The surface this antibody covers lies on a DRBM domain-containing protein from Botryobasidium botryosum FD-172 SS1. It spans helices and neighboring loops, including the tail of the chain, and mixes nonpolar side chains with charged ones.

Target sequence: MSASGTPTPHSFHLLHDYFTSTRQPQIPEEDWTCETRGPCHQAVWHATVKFRGQAFAGTGSTKRIAKDEAALKVLVEMMRVHPLPMSEQPHS

Starting antibody Fv: VH: QVQLQQSGAELVRPGTSVKVSCKASGYSITWSFMQWIKQRPGQGLEWIGVIVPLFDYTDYNANFKGKATLTADKSSSIVYMQLSSLTSDDSAVYFCARNGLGSGEGMDYWGQGTTLTVSS VL: DVVMTQTPLSLPVSLGDQASISCSSSQSLVNDYGNNFLHWYLQKPGQSPKLLIYKASNRASGVPDRFSGSGSGTYFTLKISRVEAEDLGVYFCSQSLYLPITFGGGTKLEIK

The two are predicted to dock like this:
């Protein structure tokens, strides 16, 4: 378990649903970067997403896990500083 | 209504660990932010970190990484903060506090505080 | 980290006086929607902090209307129109737009 916590499964989908439900544009694919780092037998996926002038990073054993961690960080940041009602969030 | 009840004062020796609890009532902790704040005697307030129990998400002030660990038990509505490798610098009052509803940017309810004394 | 600077450090007043406390930040606290993530807290002796003002100018529930907040960007002011004995304590400003959340050093309101 990381210091930032374990990403919720499907966080990438939750972020997509959050933007849809709050009528915000989706993050363009060109603002995502995914790559592997380290030796082949111990390679770790790194995902980075740019959003509102900030970069949010995730890591994982798969590309999906890395993207889910990065997406979770965007979702939590939006919840922390977004002024709109939370009633349009995914299931509570 | 909303209440945050913290565990009682602790007097401990250096090098040990302590776990402080914060029990919430009157609301669901699942979607809310729970903050932890340190206050040394006669000094200001220092943010330790935050937990969002729904996601099992935590984030920490760099000064507390490796020192503090936040966990939650959603079914009992309790958030925990564990402090490890205690030194006299850890002697302080520790508060849990939640973010407000609606616009959600202020800490509208605070626990009563837990005094930790680390004496050699 | 965003540095929060409060003035004055100590503010002696007589009951009934107006009091004014200032807070500045090393970075703008305005988000993309025009909201200032600046909050004011009062810590009375022996108690936990209590939220007075959130987002620069909004009074928290149960806070008397003699408390008002103003300002935007990097400069903010808390005013108390008529100081009462129960207003004694230390006032903190705090920003929550950036992590780590940071606090001003405090202003001790003392009754002469």
């Amino acid at each position: 378990m990381s210091a930032s916590g374990t990403p919720t499964p499907h966080s990438f989908h939750l972020l997509h649903d959050y933007f849809t439900s709050t009528r915000q544009p989706q993050i363009p694919e060109e603002d995502w970067t995914c790559e592997t780092r380290g030796p082949c037998h111990q390679a770790v996926w790194h995902a980075t997403v740019k959003f509102r002038g900030q970069a949010f990073a995730g890591t994982g054993s798969t590309k999906r896990i890395a993207k889910d961690e990065a997406a979770l960080k965007v979702l939590v940041e939006m919840m922390r500083v977004h002024p709109l009602p939370m009633s349009e969030q995914p299931h509570s | 209504q909303v209440q945050l009840q913290q565990s009682g004062a602790e007097l401990v020796r250096p090098g040990t660990s302590v776990k402080v609890s914060c029990k919430a009532s009157g609301y669901s902790i699942t979607w809310s932010f729970m903050q932890w704040i340190k206050q040394r005697p006669g000094q200001g307030l220092e943010w330790i970190g935050v937990i969002v129990p729904l996601f099992d998400y935590t984030d920490y002030n760099a000064n507390f990484k490796g020192k503090a660990t936040l966990t939650a038990d959603k079914s009992s509505s309790i958030v925990y903060m564990q402090l490890s490798s205690l030194t006299s610098d850890d002697s302080a009052v520790y508060f849990c506090a939640r973010n407000g509803l609606g616009s959600g940017e202020g800490m509208d309810y605070w626990g009563q505080g837990t005094t930790l004394t680390v004496s050699s | 980290d965003v540095v929060m600077t409060q003035t004055p450090l100590s503010l002696p007043v007589s009951l009934g006086d107006q009091a004014s406390i200032s807070c500045s930040s090393s970075q703008s606290l305005v988000n993309d929607y025009g909201n200032n993530f600046l909050h004011w807290y009062l810590q009375k002796p022996g108690q936990s902090p209590k939220l007075l003002i959130y987002k620069a100018s909004n009074r928290a529930s149960g806070v008397p209307d003699r408390f008002s907040g103003s300002g935007s960007g990097t400069y903010f002011t808390l005013k108390i129109s008529r100081v009462e004995a129960e207003d004694l304590g230390v006032y903190f400003c705090s920003q929550s737009l950036y992590l780590p959340i940071t606090f001003g050093g405090g202003t001790k309101l003392e009754i002469k």

All structures and binding outcomes here are computed predictions, not measurements. Binder residues are marked HC (heavy chain) or LC (light chain) and numbered sequentially along each chain; unmarked residues belong to the target. Each step mutates the current lead, the best design so far. The first lead is the starting design, which has no reliable placement on the target.

Is the HC F33E version predicted to be a better binder than the current lead?

Result: No, they are about on par, and the lead stays. An aromatic ring in CDR-H1 becomes a negatively charged side chain, but neither design has a settled pose, so the tie says little about what this position prefers.

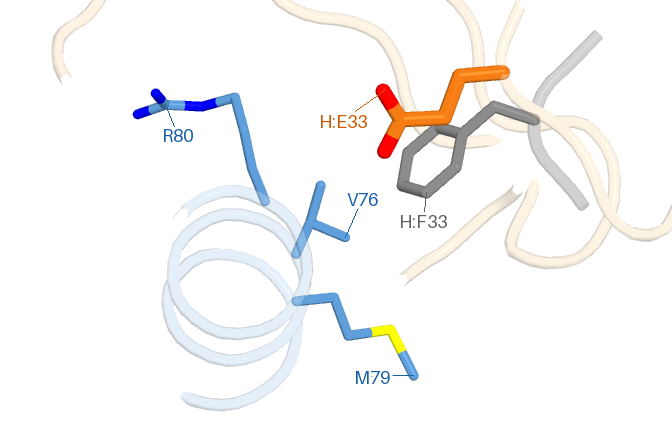
HC F33E near Val76, Met79 and Arg80, with the old side chain gray, the new one orange and target residues blue. In every panel, a dashed line is a polar contact in that particular model; the text follows the consensus of the predictions, so the two can differ.

Do HC D56T, HC G104K and LC L97Q together compromise recognition of the target?

Result: Yes, predicted recognition suffers. The mutations remove a negative charge from CDR-H2, add a positive one to CDR-H3 and make CDR-L3 more polar. There are no dependable contacts to explain the decline, and the set is dropped.

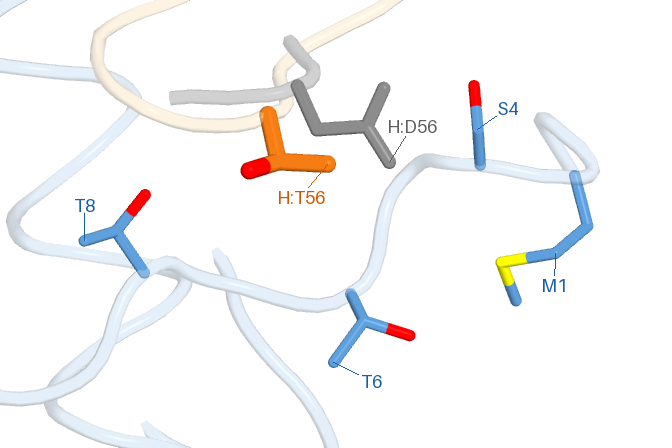
HC D56T near Met1, Ser4, Thr6 and Thr8.

Does LC F37Y make this a weaker binder?

Result: Yes, it is predicted to be weaker, so LC Phe37 stays. The mutation only adds a hydroxyl to a CDR-L1 ring, and with the placement still uncertain, the reason for its cost is unclear.

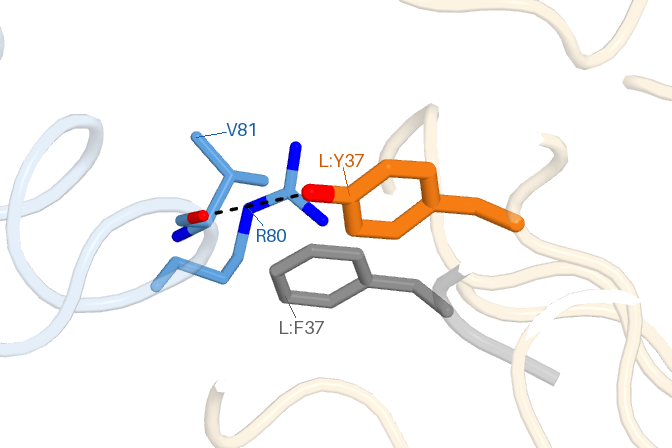
LC F37Y near Arg80 and Val81.

Is the HC G102W version a better binder than the current lead?

Result: Yes, it is predicted to bind better and becomes the lead. A defined pose emerges, with the new CDR-H3 tryptophan resting against Met79, Leu84, Gln89 and Pro90. Glycine has no side chain to offer, whereas a broad indole ring can cover nonpolar surface where helix meets tail, which probably anchors the antibody.

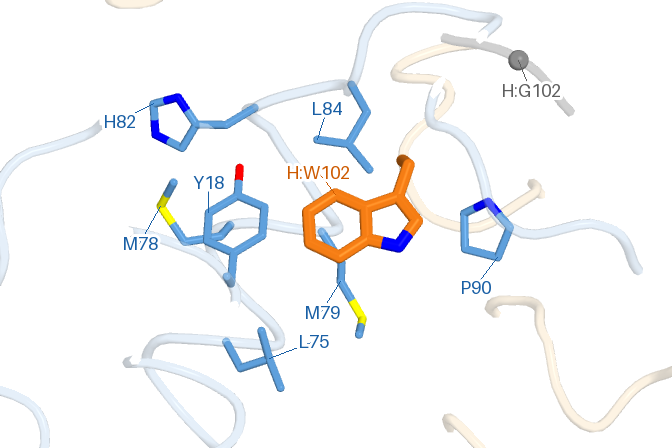
HC G102W, with the old binder laid onto the new pose, among Tyr18, Leu75, Met78, Met79, Leu84 and Pro90.

Does LC L97A compromise recognition?

Result: Yes, modelled recognition is compromised, and the lead stands. In CDR-L3, LC Leu97 lies against Val81 and makes a backbone hydrogen bond to Arg80. With alanine the pose becomes uncertain. Since alanine has the same backbone, the leucine's nonpolar bulk is probably what is missed.

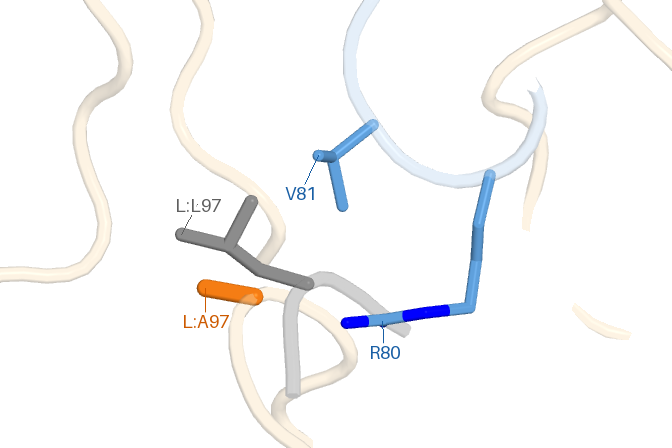
LC L97A beside Arg80 and Val81.

Does LC Y33D weaken binding?

Result: No, predicted binding is stronger, and this is the new lead. The CDR-L1 tyrosine hydrogen-bonds to Gln24 and leans on His82. Aspartate trades those contacts for a hydrogen bond to His82, while LC Phe37 gains contact with Pro83. The short carboxylate may suit the histidine and let the loop settle closer.

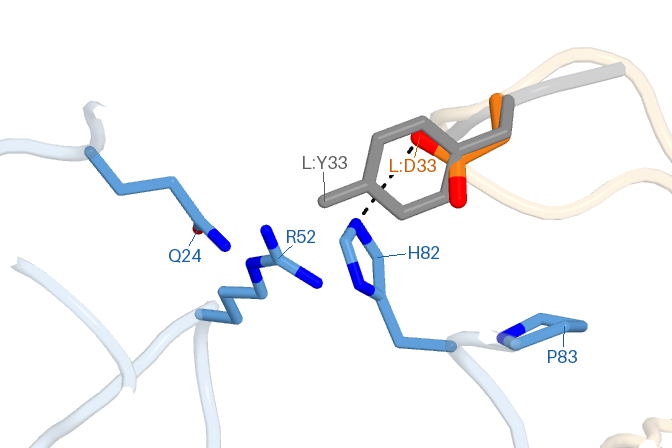
LC Y33D with Gln24, Arg52, His82 and Pro83.

Does the LC Y98N version bind better than the current lead?

Result: No, it is a poorer binder in the prediction and is set aside. Both residues merely graze Arg80 from CDR-L3. The losses appear elsewhere, as HC Trp102 gives up its packing on Met78 and its backbone hydrogen bonds with Met79 and Leu84. The tyrosine may therefore support the interface indirectly.

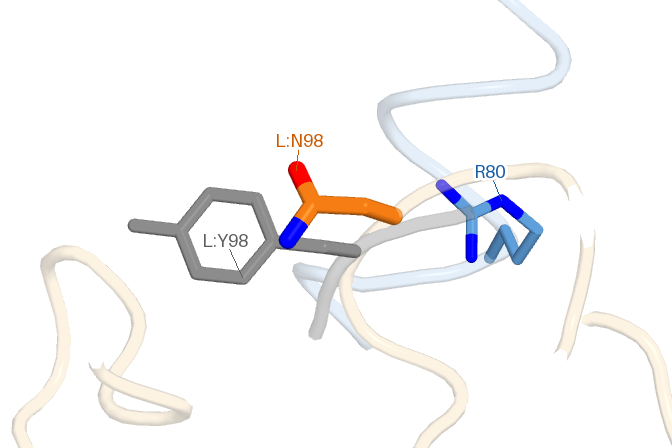
LC Y98N beside Arg80.

Do HC D56L, HC Y57W and HC G104F compromise recognition?

Result: Yes, predicted recognition falls sharply, and none is kept. In the lead, HC Tyr57 of CDR-H2 lies on Leu72 and Val76, HC Gly104 brushes Arg80 and Pro83, and HC Asp56 has no lasting contact. The variant has no settled pose. Crowding by larger side chains is plausible, but no single mutation can be blamed.

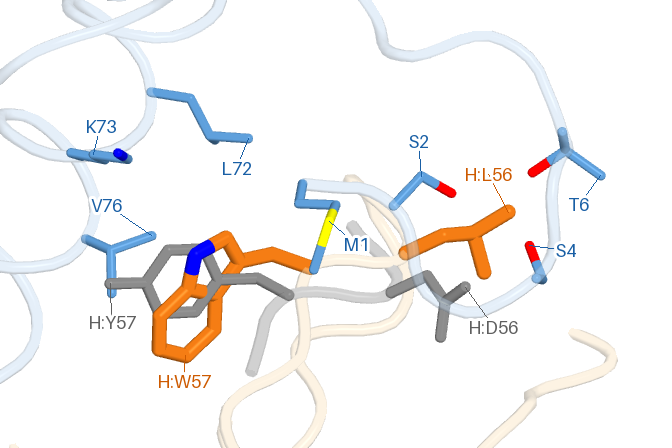
HC Y57W and HC D56L near Met1, Ser4, Thr6, Leu72, Lys73 and Val76.

Does HC W102G make this a weaker binder?

Result: Yes, it is expected to be weaker, so tryptophan stays. By now HC Trp102 contacts Tyr18, Leu75, Met78, Met79, Leu84, Gln89 and Pro90, and its backbone pairs with those of Met79 and Leu84. Glycine keeps only the hydrogen bond with Met79, and LC Phe37 loses Pro83. The reversal supports the ring's role as an anchor.

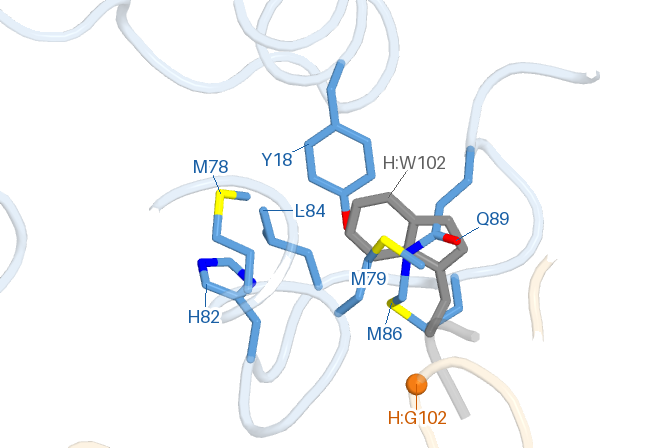
HC W102G among Tyr18, Met78, Met79, Leu84 and Gln89.

Is the HC L101R version a better binder than the current lead?

Result: No, it is modelled as a poorer one, and leucine remains. HC Leu101 in CDR-H3 sits against Met79, which arginine hardly reaches. The antibody shifts, bringing HC Trp31 onto Leu14 and LC Asp33 into a salt bridge with Arg52. Meanwhile HC Phe55 loses Met79, HC Tyr57 loses Leu72 and HC Trp102 loses Met78. A charge seems ill suited to this nonpolar patch.

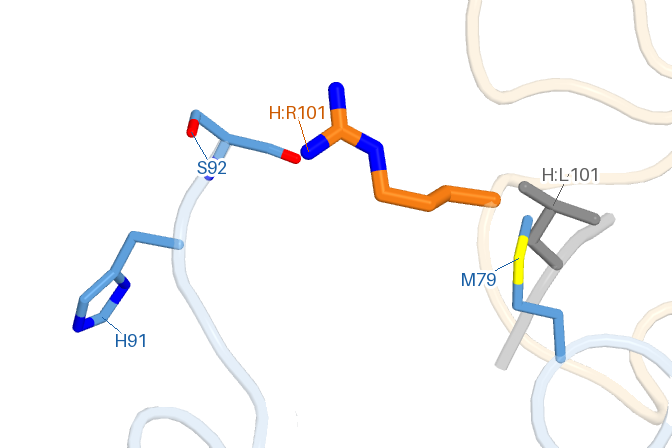
HC L101R near Met79, His91 and Ser92.

Do HC F33M, HC L101K and LC N31I compromise recognition?

Result: Yes, computed recognition is severely compromised, and the lead is unchanged. HC Phe33 covers Val76, Met79 and Arg80, HC Leu101 meets Met79, and LC Asn31 hydrogen-bonds to the Val81 backbone. Replacing them leaves no reliable pose. The lost ring, the added charge and the missing amide could each contribute.

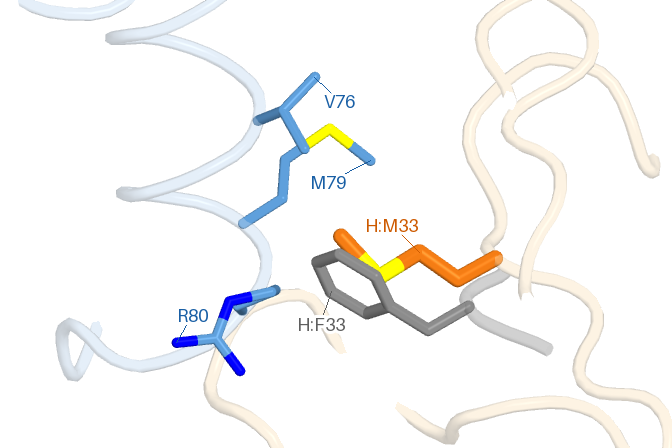
HC F33M beside Val76, Met79 and Arg80.

Does HC W102H weaken binding?

Result: Yes, predicted binding is far weaker, and the mutation is discarded. Histidine holds none of the tryptophan's contacts steadily. The pose moves, and although HC Trp31 reaches Met79, HC Leu101 loses that residue, LC Phe37 loses Pro83 and LC Leu97 loses Val81. A smaller, more polar ring apparently cannot stand in for indole.

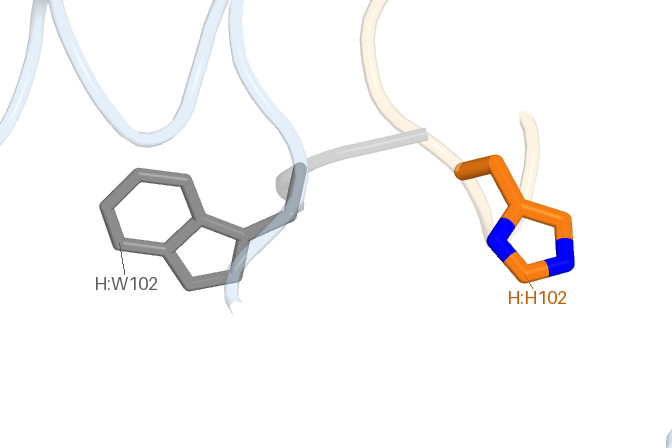
HC W102H, with the old binder laid onto the new pose and no target residue close enough to draw.

Is the LC S96G version a better binder than the current lead?

Result: No, the predictions are about level, and serine stays. The backbone hydrogen bond from this CDR-L3 position to Arg80 survives, which may explain why the side chain is dispensable. LC Asp32 gains contact with Arg52, without evident benefit.

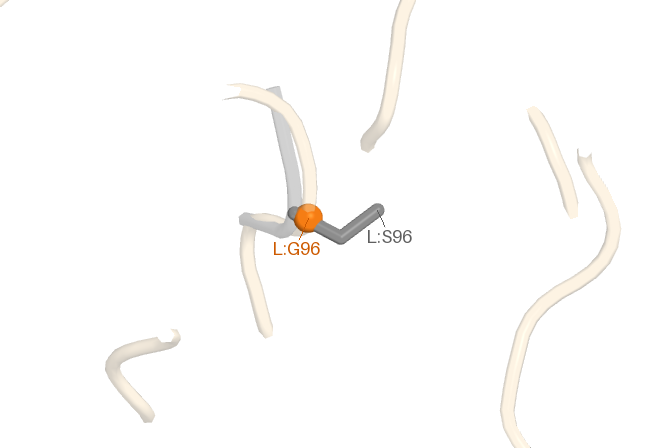
LC S96G, with no target residue close enough to draw.

Do HC F33Y, HC Y57N and LC L97T compromise recognition?

Result: Yes, predicted recognition is much worse, so the lead holds. The original residues cover Leu72, Val76, Met79, Arg80 and Val81 between them, while the variant cannot be placed with confidence. Each replacement is more polar, probably a poor match for this largely nonpolar helical surface, though their effects cannot be separated.

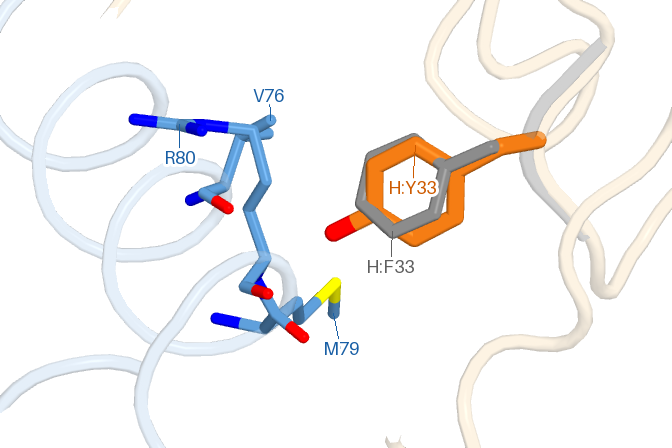
HC F33Y, with the variant laid onto the earlier design's pose, beside Val76, Met79 and Arg80.

Do HC L54R, HC S103T and LC S96Q make this a weaker binder?

Result: No, it is predicted to be stronger, and all three carry forward. HC position 54 in CDR-H2 has no lasting contact before or after. HC Thr103 brushes Met79 as well as Pro83, which serine already grazes, and LC Gln96 keeps the backbone hydrogen bond to Arg80. These small differences do not explain the gain.

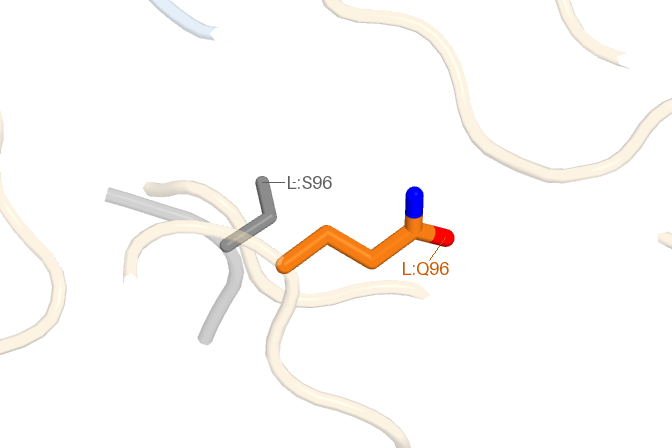
LC S96Q, with no target residue near enough to show.

Is the version with HC F33Y, HC F55R and LC D33G a better binder than the current lead?

Result: No, it is computed to be far poorer and is dropped. In the lead, HC Phe33 covers Val76, Met79 and Arg80, HC Phe55 rests on Leu14, Leu72 and Met79, and LC Asp33 hydrogen-bonds to His82. The variant loses its defined pose. Polar groups in nonpolar contacts may be responsible, as may the missing carboxylate.

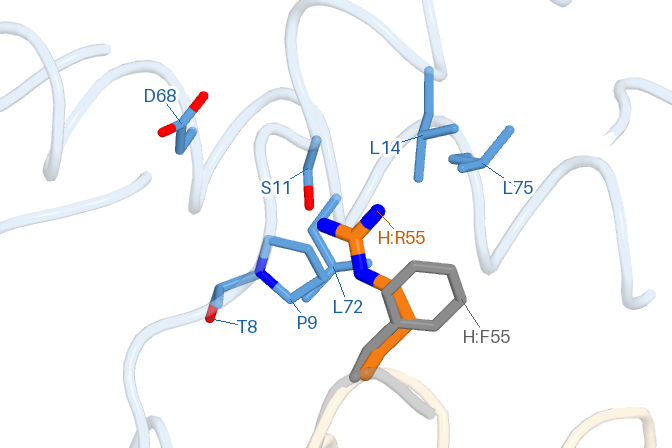
HC F55R, with the variant laid onto the earlier design's pose, near Thr8, Leu14, Asp68, Leu72 and Leu75.

Do HC W31S, HC L101F and LC N35Y compromise recognition?

Result: No, predicted recognition improves, and this becomes the lead. HC position 31 in CDR-H1 makes no steady contact either way, and HC Phe101 takes over the leucine's place on Met79. In CDR-L1, LC Tyr35 lies against Pro83, which asparagine only grazes, and elsewhere HC Phe55 gains Val76. Added aromatic packing is a likely reason, but the credit belongs to the set.

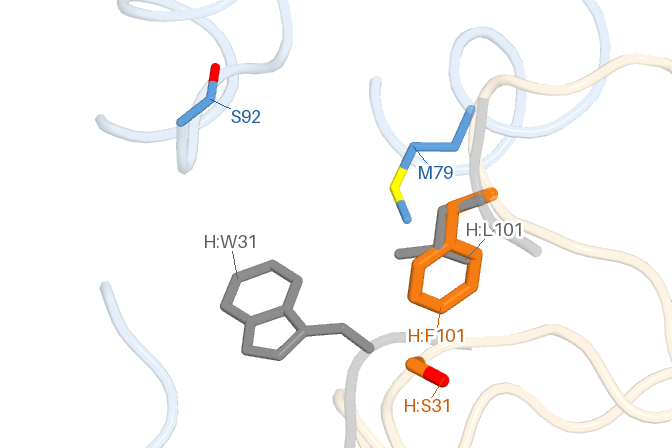
HC L101F and HC W31S, with Met79 and Ser92.

This last lead is the best design overall, with a confidently modelled interface and far better predicted binding than the start. It carries HC W31S, L54R, L101F, G102W and S103T, together with LC Y33D, N35Y and S96Q.

Final design: VH: QVQLQQSGAELVRPGTSVKVSCKASGYSITSSFMQWIKQRPGQGLEWIGVIVPRFDYTDYNANFKGKATLTADKSSSIVYMQLSSLTSDDSAVYFCARNGFWTGEGMDYWGQGTTLTVSS VL: DVVMTQTPLSLPVSLGDQASISCSSSQSLVNDDGYNFLHWYLQKPGQSPKLLIYKASNRASGVPDRFSGSGSGTYFTLKISRVEAEDLGVYFCSQQLYLPITFGGGTKLEIK

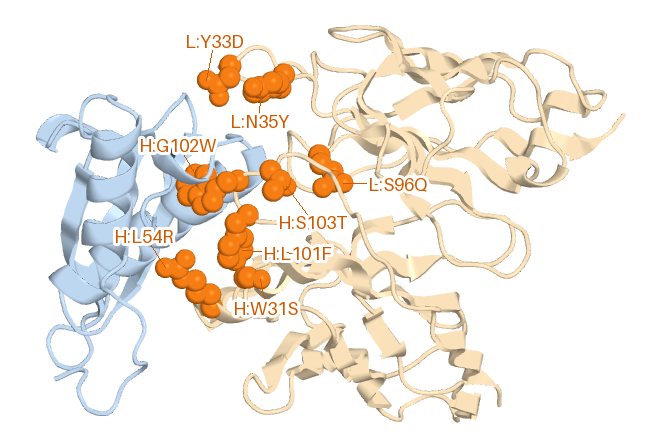
The final complex, with the target pale blue, the binder pale orange and side chains that differ from the start as orange spheres.

Against this target, the predictions favor above all a tryptophan at HC 102, nestled among Tyr18, Leu75, Met78, Met79 and the tail, with backbone hydrogen bonds to Met79 and Leu84. Around it they favor large nonpolar or aromatic side chains: HC Phe33, HC Phe55 and HC Phe101 converge on Met79, while HC Tyr57 covers Leu72, Lys73 and Val76.

On the light chain, the favored pattern mixes packing with short polar groups. LC Tyr35, LC Phe37, LC Leu97 and LC Leu99 cover Arg80, Val81 and Pro83 between them. LC Asn31 hydrogen-bonds to the Val81 backbone, LC Asp33 does so to His82, and LC Asp32 forms a salt bridge with Arg52. LC 96 holds Arg80 through a backbone hydrogen bond and tolerates different side chains.

The predictions disfavor glycine or histidine at HC 102, arginine at HC 101, alanine at LC 97 and asparagine in place of LC Tyr98, despite that ring's slight contact. They also argue against making the heavy chain's aromatic cluster more polar, although that evidence comes only from combined mutations.